# An antibody Fv against a DUF1722 domain-containing protein

We start with an antibody Fv whose loops lie across a largely helical surface of its target, a DUF1722 domain-containing protein.

Here is the target: MIRTNRLEMARNVYAIINRYHEPGNHRRSLRKVWQHYVYPIYPMSLRTMMELLRIAREHQSPGEIPPGLYPLFEEWDKKRTPYTI

And here is the starting design: VH: EVQLVESGPALVKPTQTLTLTCSFSGFSVSTSGLFASWIRQPPGKALEWLALINSGRSTTYITYSSSLKTRLTISKDTSKSQVVLTMTNMDPVDTATYYCARIAVISSPSALALDLWGRGTLVTVSS VL: QPVLTQPPSASGTPGQRVTISCSGSSSNIGFPIFSWYQQVPGTAPKLLIYGNSNRASGVPDRFSGSKSATSASLAISGLQSEDEADYYCAALYLGRNLLVVFGGGTKLTVL

This is the structural model for those sequences.
């Protein structure tokens, strides 16, 4: 198993979820965040994403944002998804 | 019409520094997708990725090909809608067509790709 | 640095289906996003497939892409003489760093 690359992807997904998921907010549910923010850069099933989140939590990944995500966060923080406008 | 246009010298002498400019027309650098990238292709040979730089206003993010990292510098000038590549200590083996390209999130369905390429500029390295 | 291996050439007759493989040679490839580019001699590459399997705008549906683990495949059904070109796979790796890797290219000949 290539743990380093899989773990880095899990950390990226975890950082995305931590930034945009809002429990109790229908517009920012896990499914919505997966659909709008995770899928465009990691075309994976929701089930696969949930497995990566479990992996990231088990390794207690720090809250550090991977530098490659900053351009994506800048684009997404304008309240738009990559495919809706 | 949206275009990327490469410019720079057609001929460079060995040991000189190459400077190439990618100009964005029909759109601004700040709205031109996520990254600008340089790729080269020696005559009759494969594409080789060189570098990328983010095109937006966030903290500058750059990555380089590991094999050429010590010779490459990429920068952007958002006021001129340009991205610049500098490559030091040119050698005849660096003779190639140099392309700039955009990396963007392509909608419906969304994913990253090099969706827009310039026509390329041939750089010959010869004494 | 990851390496993507493609067969140097491929061929078929008009109407046939041809596949071009793209395989990672390093166990440290991660989770790549594959794309495919067509290059007619003397021109810049053109995007065909992105996100492993999605056709770019204007690309006929006889072109299709697929992914299996760290490998990708481009298929061209109903082969036409205009499909004669060089085909490159590329992988984007968004791990600690964003990296782009191209395969060595495949020259497709239509017989």
């Amino acid at each position: 198993m290539i743990r380093t690359n899989r773990l880095e992807m899990a950390r990226n997904v975890y950082a995305i979820i931590n930034r945009y998921h809002e429990p109790g907010n229908h517009r920012r549910s896990l499914r919505k965040v997966w659909q709008h923010y995770v899928y465009p850069i990691y075309p994976m099933s929701l089930r696969t994403m949930m497995e990566l989140l479990r992996i990231a939590r088990e390794h207690q990944s720090p809250g550090e944002i991977p530098p490659g995500l900053y351009p994506l966060f800048e684009e997404w923080d304008k309240k738009r998804t990559p495919y809706t406008i | 019409e949206v275009q990327l246009v490469e410019s720079g010298p057609a001929l460079v002498k060995p040991t000189q520094t190459l400077t190439l400019t990618c100009s964005f027309s029909g759109f601004s650098v700040s709205t031109s997708g996520l990254f600008a990238s340089w790729i080269r292709q020696p005559p009759g040979k494969a594409l080789e990725w060189l570098a990328l730089i983010n095109s937006g206003r966030s903290t500058t993010y750059i990555t380089y090909s590991s094999s050429l990292k010590t010779r490459l510098t990429i920068s952007k000038d958002t006021s001129k809608s340009q991205v610049v590549l500098t490559m030091t200590n040119m050698d005849p083996v660096d003779t190639a067509t140099y392309y700039c390209a955009r990396i963007a999130v392509i909608s419906s369905p969304s994913a990253l790709a090099l969706d827009l390429w310039g026509r390329g500029t041939l750089v010959t390295v010869s004494s | 640095q990851p390496v993507l291996t493609q067969p140097p050439s491929a061929s078929g007759t008009p109407g046939q289906r041809v596949t071009i493989s793209c395989s990672g040679s390093s166990s440290n490839i991660g989770f790549p996003i594959f794309s495919w580019y067509q290059q007619v001699p003397g021109t810049a590459p053109k995007l065909l497939i992105y996100g492993n399997s999605n056709r770019a705008s204007g690309v006929p549906d006889r072109f299709s892409g697929s992914k299996s683990a760290t490998s990708a495949s481009l298929a061209i059904s109903g082969l036409q003489s205009e499909d004669e070109a060089d085909y490159y796979c590329a992988a984007l790796y968004l791990g600690r760093n964003l990296l782009v890797v191209f395969g060595g290219g495949t020259k497709l000949t239509v017989l």

All the structures and binding effects we discuss are computed, and none is measured. H: and L: mark the heavy and light chains, each numbered sequentially, and target residues have no prefix.

On one side, H:Leu34, H:Phe35, H:Asn54 and H:Tyr61 cover the stretch from Pro67 to Leu72, while H:Arg57 and H:Ser58 hydrogen-bond to Glu74. CDR-H3 rests against Pro40, Ile41 and Tyr83. On the other side, L:Phe31 meets Met9 and Tyr42, the CDR-L3 backbone hydrogen-bonds to Asn12 and Tyr42, and L:Arg96 forms a salt bridge with Glu8. We compare each mutant with the parent sequence, meaning the best design so far.

## The heavy-chain loops and CDR-L1

Judged against the parent sequence, H:S58K with H:V105I confers diminished predicted binding. The serine hydrogen-bonds to Glu74, and the valine just grazes Leu72. Lysine might seem a natural partner for glutamate, but it probably cannot reproduce a short hydroxyl's geometry. The mutant has no reliable pose to check this against, and we keep the parent.

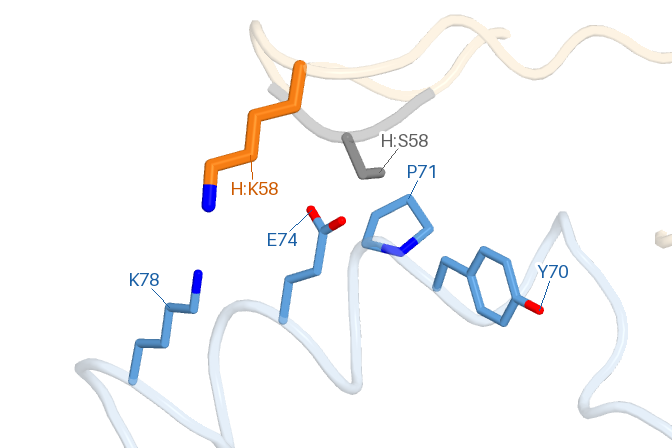
H:S58K beside Pro71, Glu74 and Lys78, with the old side chain gray, the new one orange and target residues blue. Dashes in these pictures mark polar contacts in a single prediction; the discussion ignores those that don't recur across predictions.

The affinity of the H:V105I, H:L112P mutant is estimated to be lower than the parent's. H:Leu112 normally lies against Ile41. Proline shortens that hydrophobic reach and constrains the backbone, which may distort CDR-H3. However, the mutant's placement is uncertain, and H:V105I, shared with the previous mutant, could also be responsible.

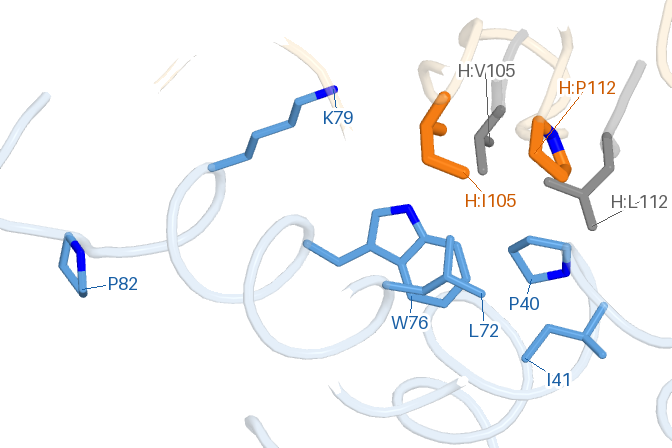
H:V105I and H:L112P with Pro40, Ile41, Leu72 and Trp76.

For H:A111P with L:F31Y, the predicted outcome is an improvement. Where alanine only brushes Pro40, proline settles against Tyr39 and Pro43, plausibly because its ring suits aromatic and other nonpolar surfaces. L:Tyr31 keeps Met9 but leaves Tyr42. The whole pose shifts: H:Phe35 moves from Pro71 to Leu72, H:Val105 reaches Trp76 and H:Pro109 reaches Gln35, while the Glu8 salt bridge and the L:Leu94 bond to Asn12 disappear. We carry both replacements forward.

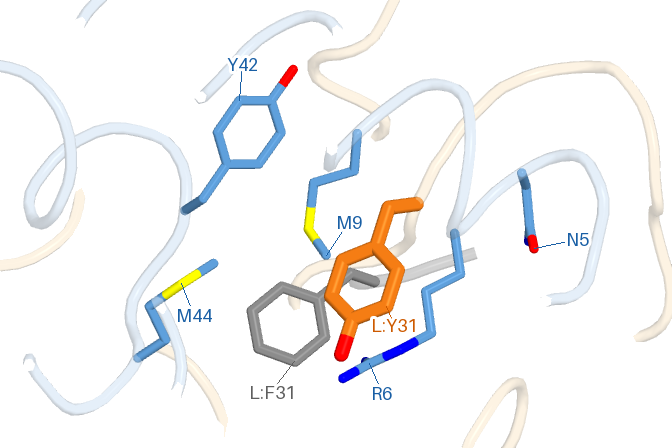
L:F31Y with Asn5, Arg6, Met9 and Tyr42.

## Around Gly68, Glu74 and Tyr39

Next we evaluate L:S27E with L:L98M, which neither helps nor hurts modelled binding. The glutamate comes just within reach of Asn5, which L:Tyr31 now contacts too. Methionine exchanges leucine's packing against Gly68 for a glancing touch on Leu69. These small changes may cancel, and the parent stays.

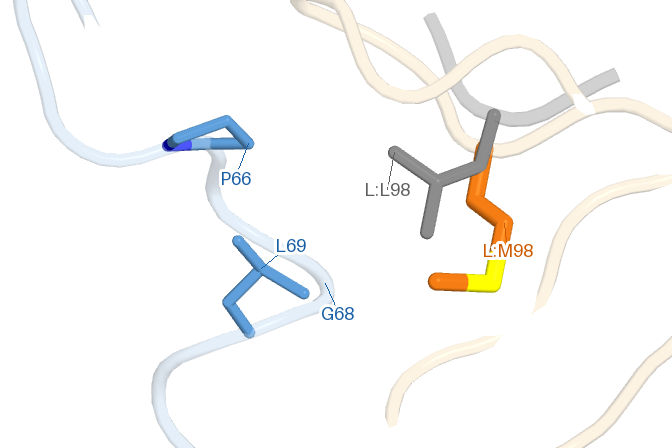
L:L98M with Pro66, Gly68 and Leu69.

Introduced into the parent sequence, H:S58K and H:P111Y produce a large predicted loss. In the parent, the serine sits against Pro71 and the proline against Tyr39 and Pro43. The mutant cannot be placed with confidence. Tyrosine may be too bulky for the proline's niche, though the lysine could contribute as well.

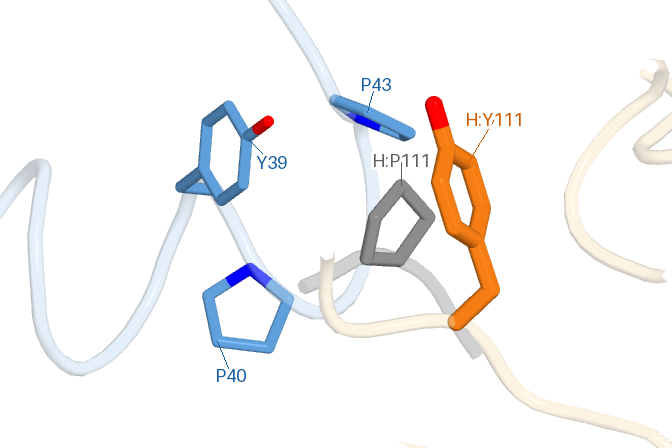
H:P111Y with Tyr39, Pro40 and Pro43.

Compared with the parent, H:G33R plus L:G95S gives weaker computed binding. Glycine skims Leu72 and Trp76, whereas arginine lies along Glu75 and brings its positive charge near Lys79. The serine adds only a faint contact with Asn12. Hydrogen bonds form to Gly68 and Glu74, but H:Val105 loses Trp76 and H:Leu112 loses Ile41, and H:Arg57 approaches Lys78. Repulsion and lost packing probably outweigh the new bonds.

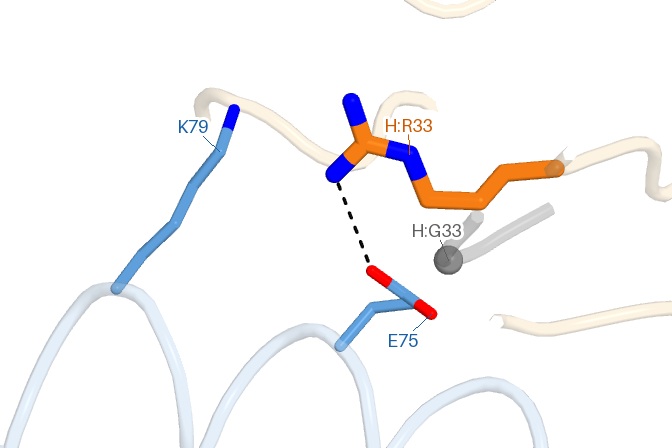
H:G33R with Glu75 and Lys79, the old binder laid onto the new pose.

The H:S58T, L:R96K mutant has a lower estimated affinity than the parent. Threonine gives up serine's fit against Pro71 and hardly reaches Glu74, while lysine loses arginine's light touch on Glu8. H:Pro109 gains Tyr39, but H:Leu112 again leaves Ile41. Even conservative replacements, it seems, can disturb packing in another loop.

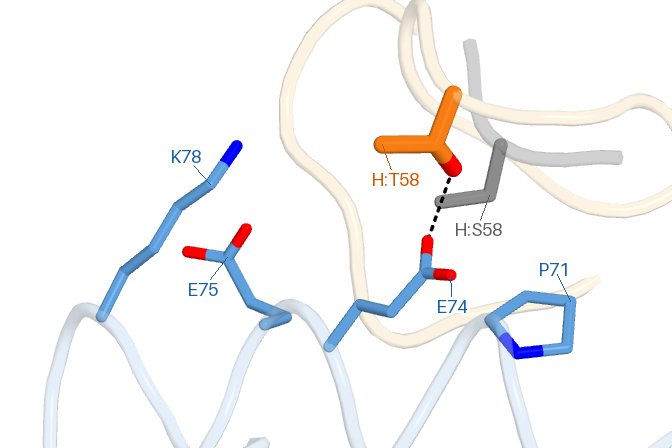
H:S58T with Pro71, Glu74 and Glu75.

For H:L34N with H:P111D, the computed outcome is a large loss. The parent's leucine is only marginally in contact with Leu72, while its proline is seated against Tyr39 and Pro43. No dependable pose emerges, but we can suspect the cost of putting a charged aspartate against those rings.

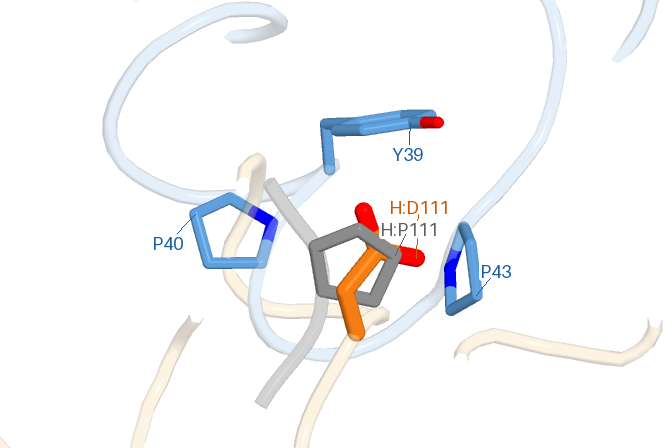
H:P111D with Tyr39, Pro40 and Pro43, the mutant laid onto the earlier design's pose.

## CDR-L3 and the helix around Leu72

Now we evaluate L:L94I with L:G95S, which helps predicted binding. Isoleucine keeps leucine's contacts with Ile41 and Tyr42, including the backbone hydrogen bond, and adds Leu69. Nearby, H:Leu112 gains Leu72 and L:Ile33 gains Tyr42. The serine makes only light contacts, so a better fit of the branched isoleucine is an attractive explanation, although it is not tested alone. Both replacements join the parent sequence.

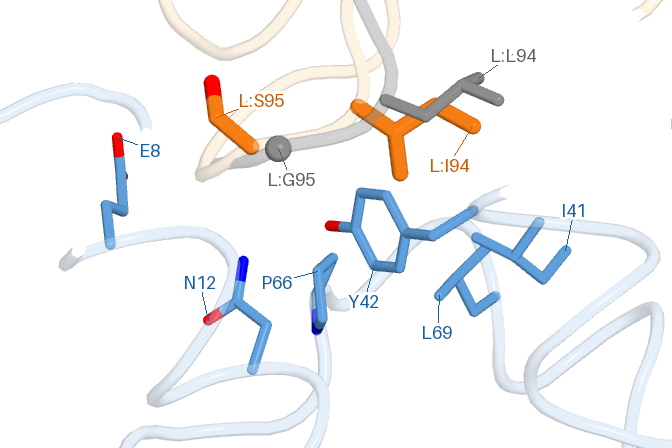
L:L94I and L:G95S with Asn12, Ile41, Tyr42, Pro66 and Leu69.

Introduced into this new parent, H:F35Q and H:I103L produce a gain in modelled binding. Glutamine lies against Leu72 just as phenylalanine does, and neither residue at H:103 steadily touches the target. The changes appear elsewhere: H:Asn54 hydrogen-bonds to the Gly68 backbone, the H:Arg57 backbone bonds to Glu74, and H:Tyr61 meets Pro71. Meanwhile H:Leu112 loses Ile41, and L:Ile94 its bond to Tyr42. The benefit may come indirectly, through loop positioning. We keep both.

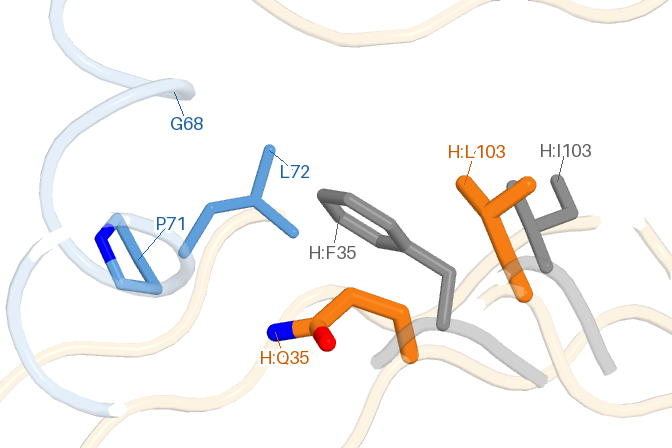
H:F35Q and H:I103L with Gly68, Pro71 and Leu72.

Judged against that parent, H:Q35F with H:S58Y is predicted to diminish binding. Phenylalanine retains Leu72. Where serine just brushes Glu74, tyrosine stretches along Glu75 and hydrogen-bonds to Lys78. The pose shifts, adding backbone bonds to Trp76 and Tyr42 but undoing the CDR-H2 contacts just acquired. A larger side chain can make new contacts without the design benefiting, and we leave this pair behind.

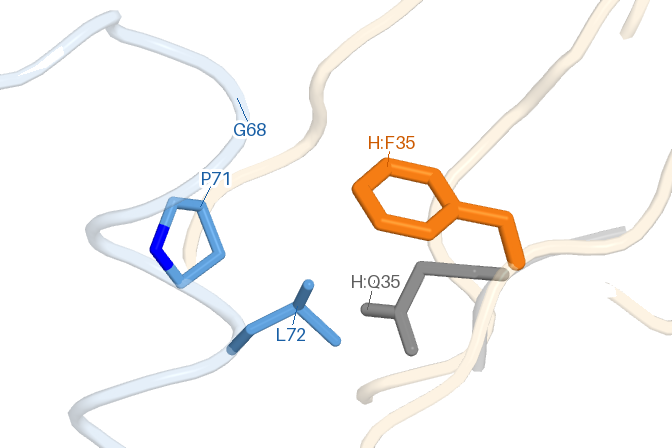
H:Q35F with Gly68, Pro71 and Leu72.

The affinity of the H:T31V, H:S110K mutant is estimated to fall below the parent's. H:Thr31 makes a backbone hydrogen bond to Lys78, whereas valine has no lasting contact. Lysine, like serine, only skirts Tyr39 and Pro40, so its charge finds no evident partner. New hydrogen bonds from H:Ser58 and H:Thr59 to Glu74 apparently do not compensate.

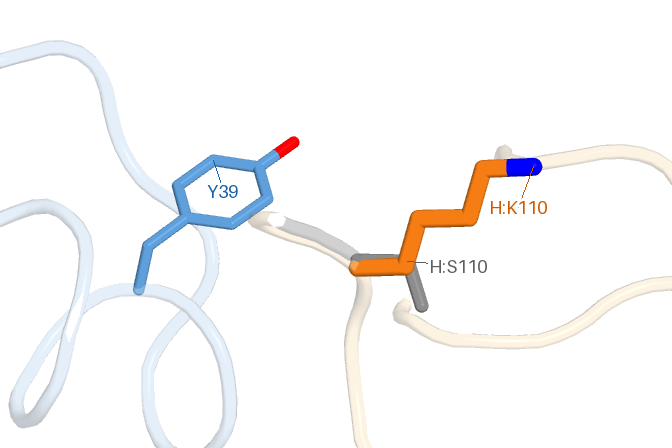
H:S110K beside Tyr39.

For H:Q35F with L:L98I, the predicted outcome is an improvement. Phenylalanine again holds Leu72, and isoleucine sits against Gly68, where the parent's leucine meets Leu72. Glycine leaves its backbone exposed, which may suit a compact, branched neighbour. The same CDR-H2 contacts go as in the earlier H:Q35F mutant, and H:Gly33 again bonds to Trp76, but now H:Ser58 engages Pro71 and Glu74. Since both mutants share a parent, their difference lies in choosing L:L98I over H:S58Y. We carry H:Phe35 and L:Ile98 forward.

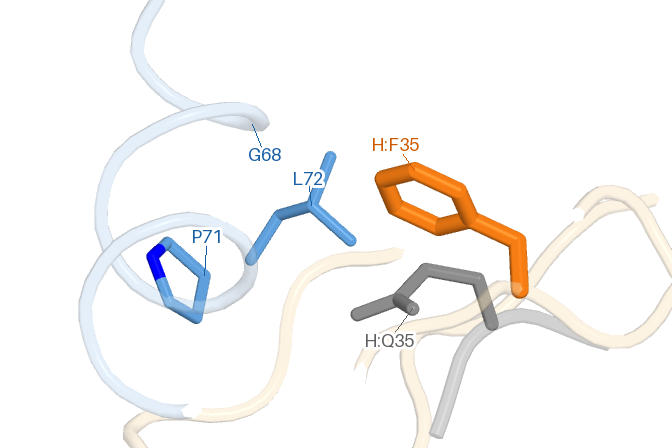
H:Q35F beside Gly68, Pro71 and Leu72.

## CDR-H3 and the light chain around Ile41

We evaluate H:P111I with H:L112A, which badly hurts computed binding. In the parent, proline fits against Tyr39 and Pro43, while leucine covers Ile41 and forms a backbone-to-backbone hydrogen bond with Pro40. The mutant has no trustworthy pose. Isoleucine is nonpolar but lacks proline's backbone constraint, and alanine is probably too short to cover Ile41.

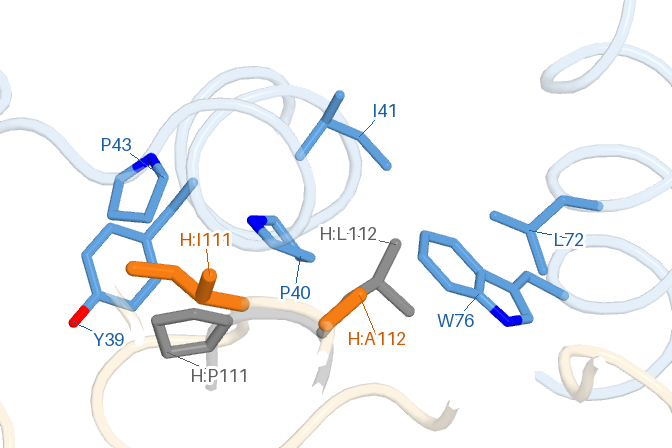
H:P111I and H:L112A with Tyr39, Pro40, Ile41 and Pro43, the mutant laid onto the earlier design's pose.

Put into the parent sequence, the reversions L:Y31F and L:I94L produce a large predicted loss. Tyrosine spans Asn5, Arg6 and Met9, but phenylalanine keeps only Met9. Leucine retains Ile41 and the backbone bond to Tyr42, yet gives up packing against Tyr42, Pro66 and Leu69. The H:Ser58 bond to Glu74 also goes. A hydroxyl and the position of a branch, taken together, appear to matter considerably.

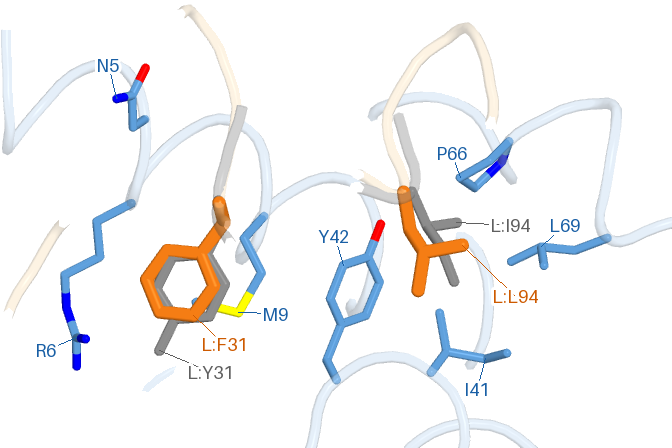
L:I94L and L:Y31F with Asn5, Arg6, Met9, Ile41, Tyr42 and Leu69.

Against the parent, L:G51P with L:I98V confers greatly diminished modelled binding. Proline grazes Pro43 as glycine does, and valine still meets Gly68, so the contacts do not explain the result. One possibility is that proline strains the CDR-L2 backbone.

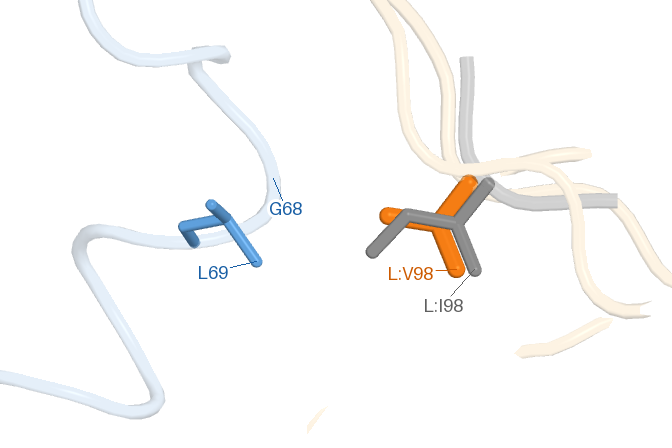
L:I98V with Gly68 and Leu69.

The H:S58D, H:P111W mutant's affinity is estimated to be far below the parent's. Aspartate puts a negative charge where serine hydrogen-bonds to Glu74 and Glu75, and tryptophan puts a bulky ring system where proline meets Tyr39 and Pro43. Repulsion and crowding are both plausible, though the mutant's pose is too uncertain to show either.

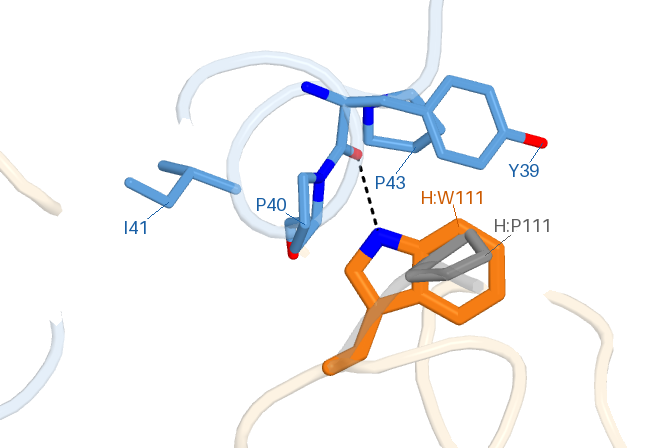
H:P111W with Tyr39, Pro40, Ile41 and Pro43.

## The interface as a whole

The best design carries H:I103L, H:A111P, L:F31Y, L:L94I, L:G95S and L:L98I, with H:Phe35 restored. It is predicted to bind far better than the starting design, and its interface is modelled with confidence.

Here is its sequence: VH: EVQLVESGPALVKPTQTLTLTCSFSGFSVSTSGLFASWIRQPPGKALEWLALINSGRSTTYITYSSSLKTRLTISKDTSKSQVVLTMTNMDPVDTATYYCARLAVISSPSPLALDLWGRGTLVTVSS VL: QPVLTQPPSASGTPGQRVTISCSGSSSNIGYPIFSWYQQVPGTAPKLLIYGNSNRASGVPDRFSGSKSATSASLAISGLQSEDEADYYCAALYISRNILVVFGGGTKLTVL

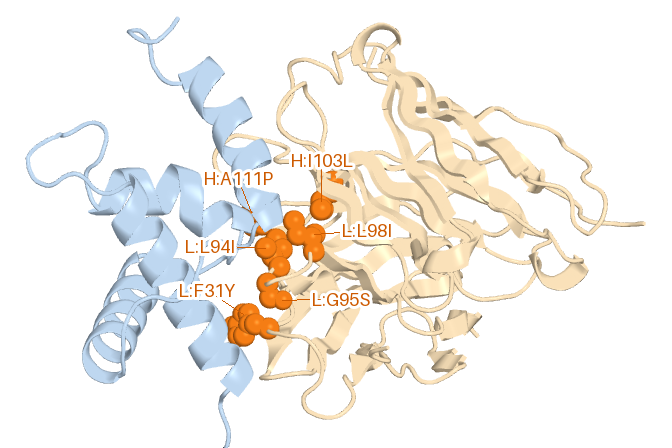
The whole final complex, with the target pale blue, the binder pale orange and side chains that differ from the start as orange spheres.

So what does this target want? The predictions favor closely fitted nonpolar side chains along Tyr39 to Pro43: proline at H:111, leucine at H:112, and isoleucine at L:94, which bridges across to Pro66 and Leu69. On the neighbouring helix, they favor L:Ile98 against Gly68, H:Val105 against Trp76 and H:Phe35 against Leu72, although glutamine can also make that last contact. At the edges, they favor tyrosine at L:31 for Asn5, Arg6 and Met9, a small serine at H:58 for Glu74 and Glu75, and keeping H:Thr31 and H:Gly33, whose backbones hydrogen-bond to the target.

Because the replacements come in pairs, advice about any single position is an inference. Still, every mutant that replaces H:Ser58, H:Pro111 or H:Leu112 is predicted to bind worse. The predictions argue for leaving those residues in place, keeping added positive charge away from Lys78 and Lys79, and judging each new contact by what the rest of the interface gives up for it.